# Designing a nanobody against Leishmania Sm protein F

The target is Sm protein F from Leishmania, a member of the Sm family of RNA-binding proteins.

Target sequence: MEANVPGAFLHSLIGKNVLVKSKWGPVYEGNLVSCDTFMNLQLRNAVEHAKQDTELGEMLLRNNNILYIREEASAS

The site is mostly strand surface, with adjoining loops and a little helix, and it mixes hydrophobic and charged side chains. The binder is a nanobody of 126 residues.

Starting design: QVQLQESGGGLVAAGGSLRLSCAASGNTFGLDVMGWYRQAPGKERELVASISIISKAKYADSVKGRFTISRDNAKNTVYLAMASLKPEDTAVYYCAAEDPSLRLFVSSDNVRYDYWGQGTQVTVSS

The two are predicted to dock like this:
């Protein structure tokens, strides 16, 4: 199940701040801690951006709910 | 599959104000960074302002303090409030939008705009 996200690309984001758009609308911002062989993602210091921002701490995002992931630029 | 429609351009006297709007329609669910570029005759297209889906804005130095970008994600619409306009601001203003879902990964430093509007003319008379 490798069709939608290259594993090397995803692994290059581990340790970085990312934005993940979910298929149902919310955007999650956080530090990418890990990804598994099914491309499920573990975020730390996660914030859910929807109608309001919600701090979630540590969270797991399942691959099938991910529309895209991007590296977020660090604050200077 | 996404269409961007600019509006709000026109002729205005120096020192005046305009508000540009860019409405996105179609398959807009994957859109992230949206922004405004401008191109004056004989010049290269340049970034004016951009704003991310989480409302982080960037501005060209030449417009800081005079222009404000904002977005309404519920309406898929981005706005550029332009104040203290100068003749140097005369250009065609283009709306642009990034769709990261087309590639799954996007570098933090280089926004690749997938969709462009037709442009709206802004003319500032001296």
């Amino acid at each position: 199940m490798e069709a939608n996200v290259p594993g090397a690309f995803l692994h290059s984001l581990i340790g970085k701040n990312v934005l993940v758009k979910s298929k149902w609308g919310p955007v999650y911002e956080g530090n990418l801690v890990s990804c598994d062989t099914f491309m499920n993602l573990q975020l730390r210091n996660a914030v859910e951006h929807a109608k309001q921002d919600t701090e979630l701490g540590e969270m797991l995002l399942r691959n099938n709910n991910i529309l895209y992931i991007r590296e977020e630029a660090s604050a200077s | 599959q996404v269409q961007l429609q600019e509006s709000g351009g026109g002729l205005v006297a120096a020192g005046g104000s305009l508000r540009l709007s860019c409405a996105a329609s179609g398959n807009t669910f994957g859109l992230d960074v949206m922004g405004w570029y401008r191109q004056a005759p004989g010049k290269e297209r340049e970034l004016v302002a951009s704003i991310s889906i989480i409302s982080k804005a960037k501005y060209a130095d030449s417009v800081k303090g005079r222009f404000t970008i904002s977005r309404d994600n519920a309406k898929n619409t981005v706005y550029l409030a332009m104040a203290s306009l100068k003749p140097e601001d005369t250009a065609v203003y283009y709306c642009a939008a990034e769709d990261p879902s087309l590639r799954l990964f996007v570098s933090s430093d280089n926004v690749r705009y997938d969709y462009w509007g037709q442009g709206t003319q802004v003319t500032v008379s001296s």

All structures and binding outcomes here are computed predictions, not measurements. Numbering runs sequentially along each chain, not by an antibody scheme. Every mutation is in the binder, and each trial is compared with the parent, the best design up to that point.

## The loops around target Tyr68 and Arg70

Please excuse the basic question, but what do G30P and P100K together do to predicted affinity? They reduce it sharply. In the parent, CDR1's Gly30 grazes target Leu67 and Tyr68, while CDR3's Pro100 rests against Tyr68. The variant cannot be placed on the target with confidence, so its contacts are unknown. Adding one proline and removing another could reshape both loops, but neither mutation can be singled out.

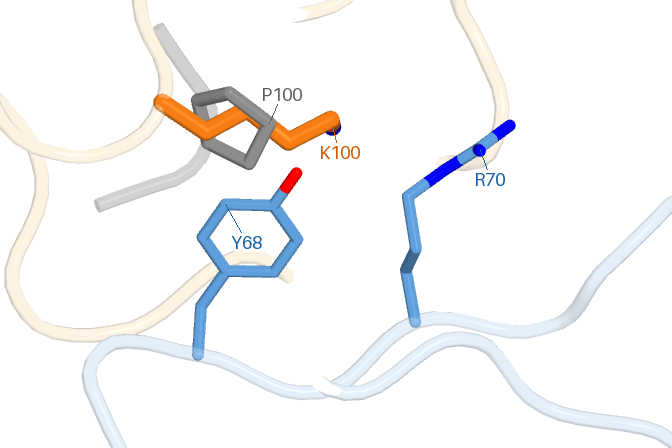
P100K beside target Tyr68 and Arg70, with the old side chain gray, the new one orange and target residues blue. Each close-up shows one of several predicted models, with close polar atoms joined by dashes; the discussion ignores those that don't recur across predictions.

Would you keep the E98A variant or drop it? Either way; predicted binding hardly shifts, so the parent stays. CDR3's Glu98 forms a salt bridge with target Arg70, whereas alanine makes no lasting contact. Binder Leu104 also loses its backbone hydrogen bond to target Ile69 while gaining contact with Pro6. The salt bridge seems dispensable here, perhaps because binder Asp32 also pairs with Arg70.

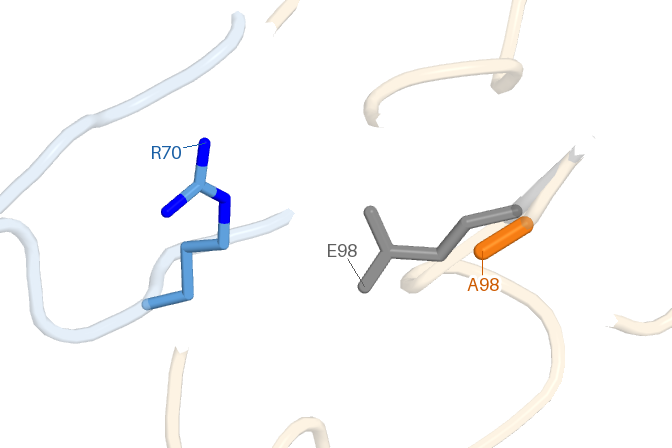
E98A next to target Arg70.

## The CDR2 edge and the CDR3 strand

Does the variant with K56R and L104F lose predicted affinity? No, it gains affinity and becomes the parent. In CDR2, Arg56 keeps lysine's salt bridges to target Glu29 and Glu72 and also reaches Ala75. In CDR3, Phe104 retains leucine's backbone hydrogen bond to target Ile69 and adds contact with Met39, Ile66, Leu67 and Tyr68. Either larger side chain could account for the gain, which comes despite a lost backbone bond between binder Val106 and target Glu71.

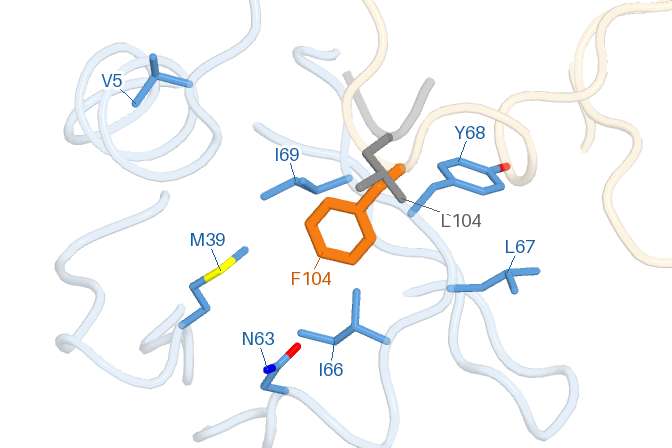
L104F among target Met39, Ile66, Leu67, Tyr68 and Ile69.

What does S107G do to predicted affinity? It reduces it. CDR3's Ser107 only brushes target Arg70, glycine only brushes Phe9, and binder Phe104 loses touch with target Met39. These small changes explain little, though glycine may loosen a stretch that pairs with the target's backbone.

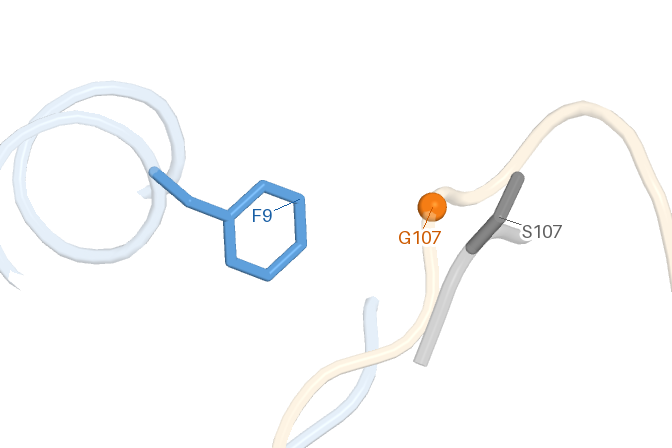
S107G near target Phe9.

Would you keep or drop the S107R variant? Drop it; modelled binding suffers. Unlike serine, the arginine hydrogen-bonds to target Ser12, but it also brings a positive charge close to target Lys16. That repulsion, along with lost contact between binder Phe105 and target Pro6, may outweigh the new bond and the restored backbone bond from binder Val106 to Glu71.

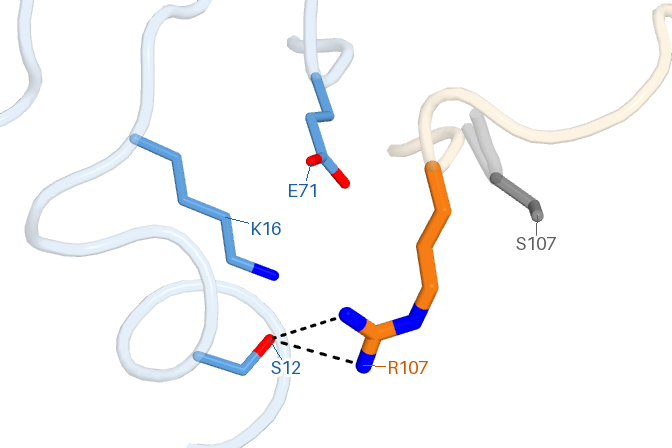
S107R with target Ser12, Lys16 and Glu71.

Does the variant with I54V and S108N lose predicted affinity? No, affinity is roughly preserved, and the parent is unchanged. CDR2's Val54 covers the same target residues as isoleucine: Leu19, Val27 and His49. CDR3's Asn108 gives up serine's hydrogen bond and nearly all contact with target Glu71. The patch appears to accept a smaller branched side chain, and the Glu71 bond seems to matter little, unless the effects cancel.

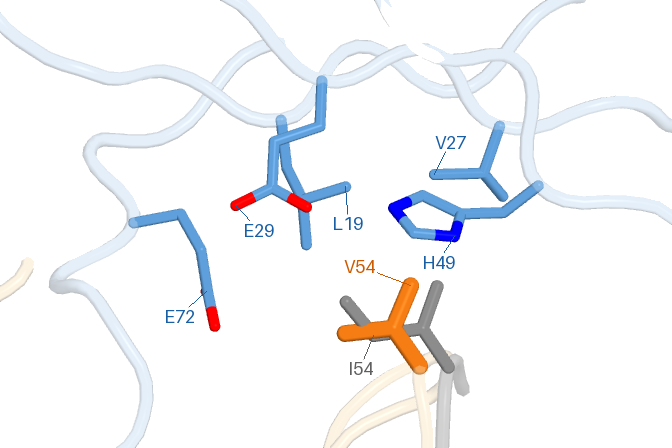
I54V against target Leu19, Val27 and His49.

What do F105W and V106A do to predicted affinity? They raise it, and this variant becomes the parent. Binder Phe105 touches target Pro6, Phe9, Leu10, Met39 and Ile69, whereas tryptophan leans only on Phe9. Ala106 keeps valine's backbone bond to Ile69 and its contact with Arg70. Nearby, binder Ser107 gains a backbone hydrogen bond to Arg70, and Phe104 trades Leu67 and Tyr68 for Leu10. CDR3 may sit better overall, but the credit cannot be divided.

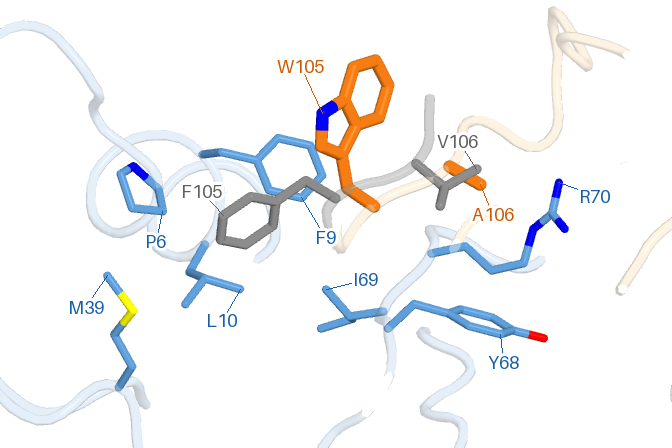
F105W and V106A with target Phe9, Leu10, Ile69 and Arg70.

## CDR1 and CDR3 along target Leu67 to Arg70

Would you keep the D32P variant or drop it? Drop it; predicted binding suffers badly. CDR1's Asp32 hydrogen-bonds to target Tyr68 and forms a salt bridge with Arg70. Proline still lies against both but can make neither bond, and a new backbone bond from binder Gly30 to Tyr68 does not compensate. The carboxylate probably matters, though proline may also strain the loop.

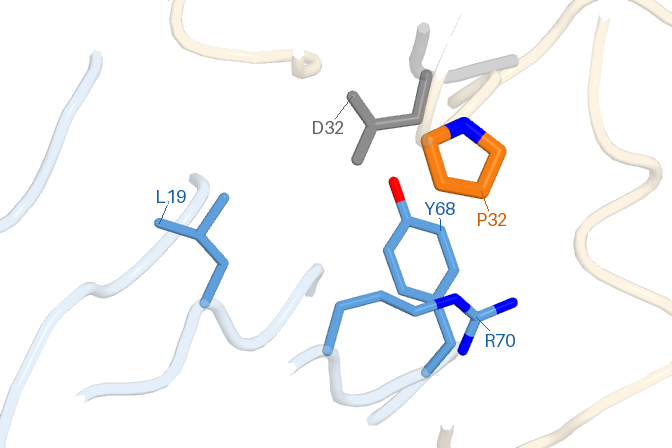
D32P beside target Tyr68 and Arg70.

Does the variant with P100G and W105F lose predicted affinity? Yes, a great deal. Gly100 scarcely reaches target Tyr68, where proline sat snugly. Phe105 recovers its broad hydrophobic footprint, yet binder Glu98 and Ser107 lose their bonds to target Arg70. Earlier parents carried Phe105, which casts suspicion on the flexible glycine without isolating it.

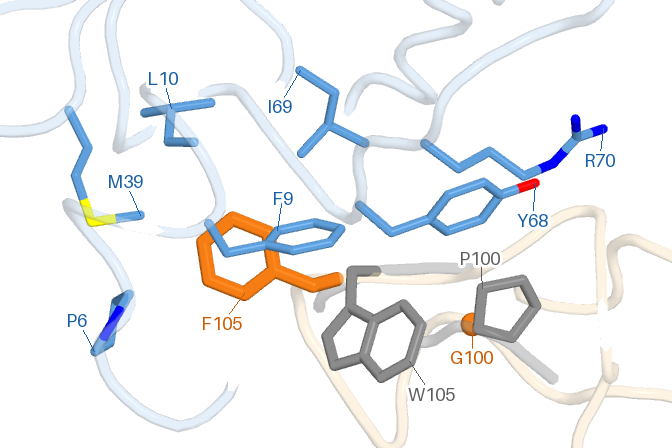
W105F and P100G with target Phe9, Met39, Tyr68 and Arg70.

What does F104H do to predicted affinity? It raises it, making this the parent. Binder Phe104 makes hydrophobic contact with target Leu10, Ile66 and Ile69. Histidine gives that up and hydrogen-bonds to the backbone of Leu67, while the backbone bond to Ile69 persists. A ring that can satisfy a backbone polar group seems to suit this strand better than a purely hydrophobic one.

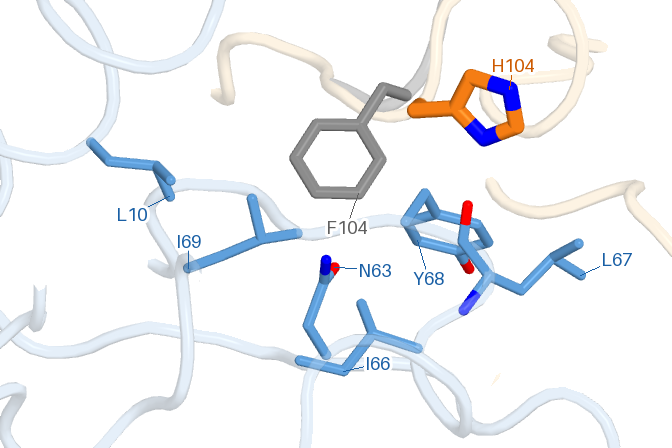
F104H near target Leu10, Ile66, Leu67 and Ile69.

Would you keep or drop the variant with I53L and H104F? Drop it; computed binding suffers. CDR2's position 53 only skims target Val27 and its neighbors, whether it holds isoleucine or leucine. Phe104 regains its hydrophobic contacts but forfeits the hydrogen bond to target Leu67. This undoes the previous gain and could explain the decline alone, leaving I53L's effect unclear.

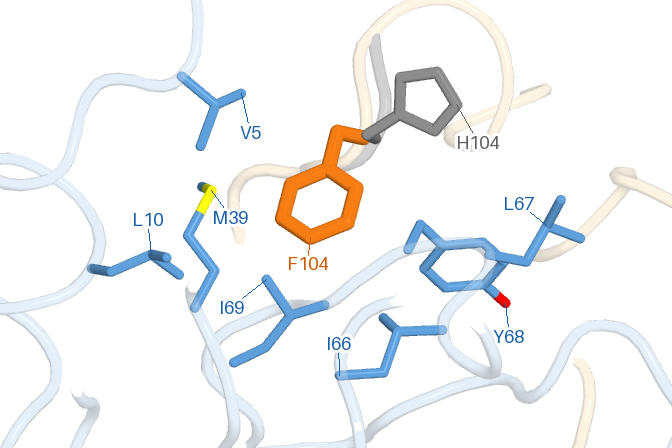
H104F near target Leu10, Ile66, Leu67 and Ile69.

## CDR2 at target Glu29 and Glu72

Does the variant with R56Y and S101A lose predicted affinity? Yes, affinity is lost. Tyr56 still touches target Ala75, but replaces arginine's salt bridges to Glu29 and Glu72 with a hydrogen bond to Glu29. CDR3's Ala101 meets target Leu67 just as serine does, so the missing charge is the likelier cause.

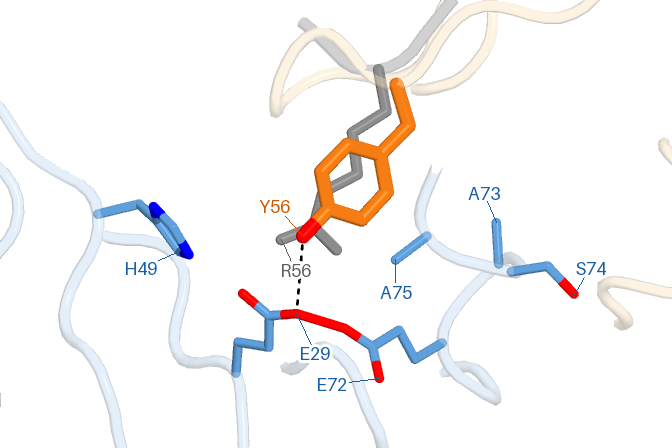
R56Y with target Glu29, Glu72 and Ala75.

What do R56H and A106G do to predicted affinity? They reduce it. His56, shorter and mostly neutral, offers only a hydrogen bond to target Glu72 in place of the salt bridges. Gly106 keeps the backbone bond to target Ile69 but no longer touches Arg70, and binder Glu98 and Ser107 lose their bonds to that arginine. Either mutation could be responsible.

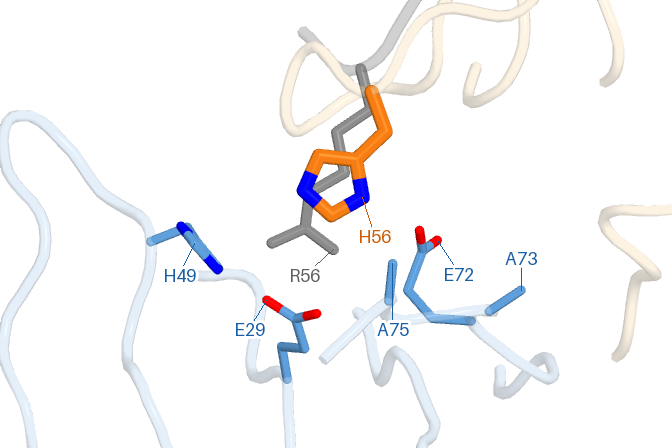
R56H with target Glu29, Glu72 and Ala75.

Would you keep R56Y on its own or drop it? Drop it; predicted binding suffers. The tyrosine hydrogen-bonds to target Glu29 and lies against Glu72, without arginine's charge pairing. So R56Y needs no help from S101A to cause a decline, which suggests that neutral contacts are a poor substitute at this acidic patch.

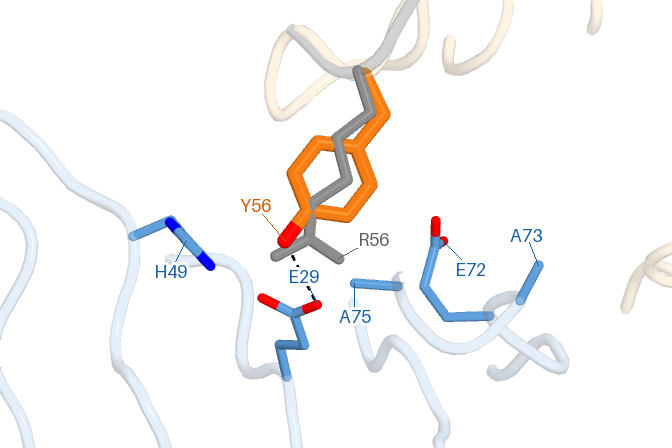
R56Y alone, facing target Glu29 and Glu72.

Does the R56S variant lose predicted affinity? Yes, and heavily. Serine has neither arginine's charge nor its reach, and hardly meets target Glu72. The nanobody settles differently: its Trp105 gains target Leu10, Met39 and Leu41, but its Asp32, Glu98 and His104 lose bonds to Tyr68, Arg70 and Leu67, respectively. A long side chain at position 56 may help hold the whole binder in place.

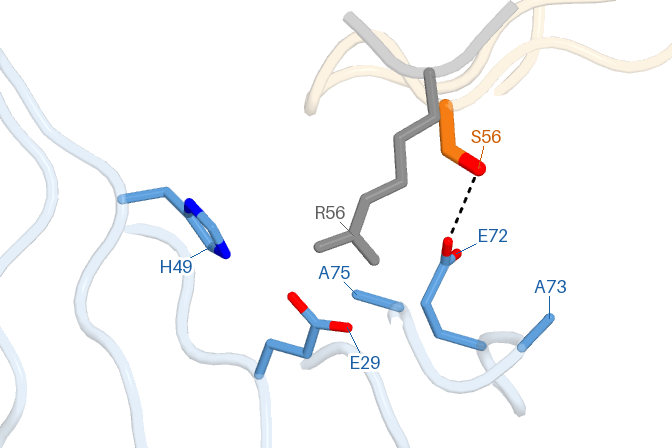
R56S near target Glu29 and Glu72.

## Contacts across the three loops

What do R56K and H104L do to predicted affinity? They reduce it sharply. Lys56 preserves the salt bridges to target Glu29 and Glu72 but loses Ala75. Leu104 keeps the backbone bond to Ile69 and touches target Ala3, but cannot make histidine's bond to Leu67. Both mutations restore starting residues, and the lost hydrogen bond is a plausible cause, though their shares are unknown.

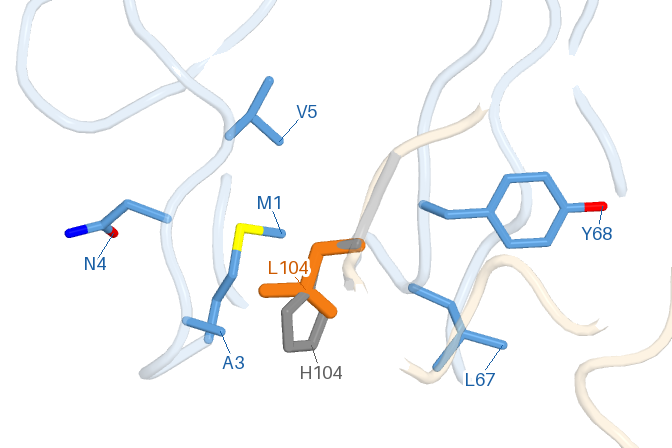
H104L with target Ala3, Leu67 and Tyr68.

Would you keep or drop the variant with L31A and D32G? Drop it; modelled binding falls steeply. Binder Leu31 only grazes target Tyr68, and Ala31 gains a backbone hydrogen bond to it. Gly32, however, loses aspartate's hydrogen bond to Tyr68 and salt bridge to Arg70, while binder Phe29 lets go of target Lys21 and Lys23. As with D32P, the missing carboxylate is a likely cause, although CDR1 may also become too flexible.

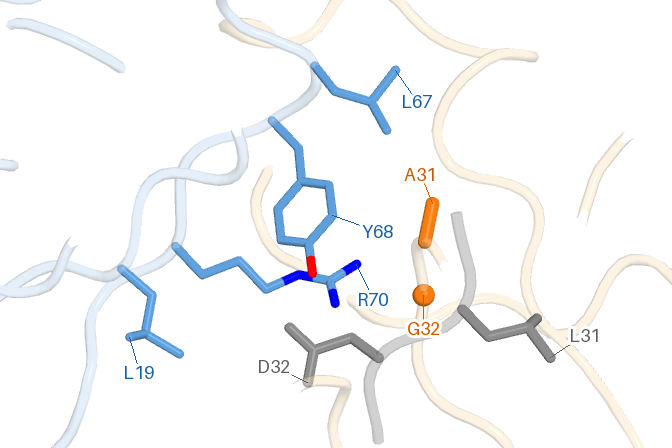
D32G and L31A beside target Leu67, Tyr68 and Arg70.

Does the variant with I54L and P100G lose predicted affinity? Yes, by a wide margin. Leu54 touches target Leu19, Val27 and His49 as isoleucine does, but Gly100 loses proline's close fit to Tyr68. Binder Phe29, Asp32 and Glu98 lose bonds to target Lys21, Tyr68 and Arg70, respectively. Every variant lacking Pro100 fares much worse, hinting that it braces CDR3, though it is never changed alone.

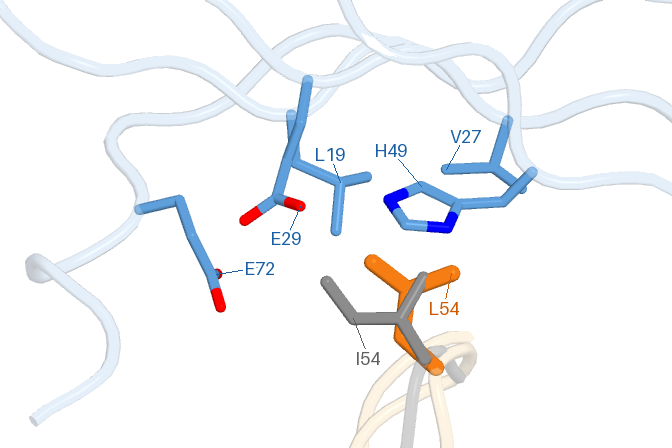
I54L against target Leu19, Val27 and His49.

## The whole interface

The best design comes from the F104H trial and differs from the start by K56R, L104H, F105W and V106A. It is predicted to bind far better than the starting design, with a confidently modelled interface.

Final design: QVQLQESGGGLVAAGGSLRLSCAASGNTFGLDVMGWYRQAPGKERELVASISIISRAKYADSVKGRFTISRDNAKNTVYLAMASLKPEDTAVYYCAAEDPSLRHWASSDNVRYDYWGQGTQVTVSS

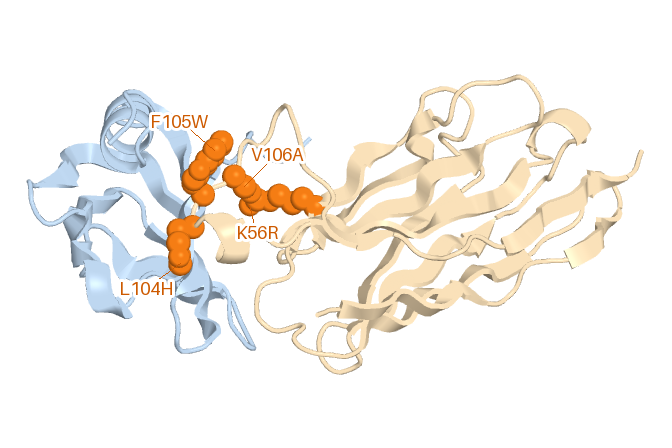
The final complex, with the target pale blue, the binder pale orange and side chains that differ from the start as orange spheres.

The predictions favor a binder that follows the target's strand from Leu67 to Arg70. Binder positions 104 and 106 form backbone hydrogen bonds with Ile69, and histidine at 104 adds a side-chain bond to Leu67's backbone, doing better than phenylalanine. Tryptophan at 105, against target Phe9, is favored together with alanine at 106. Serine at 107 beats both glycine and arginine.

On either side, the predictions favor complementary charges: aspartate at binder position 32 for target Tyr68 and Arg70, and arginine at 56 for Glu29 and Glu72. Proline at 100 appears worth keeping against Tyr68. Binder Phe29 and a branched hydrophobic residue at 54 fill out the interface, while positions 98 and 108 look more forgiving.

The changes to avoid, on these predictions, are removing the charge at 32 or 56, placing a positive charge near target Lys16, and putting glycine into the contact loops, which accompanies a decline every time. Extra hydrophobic contact does not reliably help, and this target appears to reward well-placed hydrogen bonds and charges more.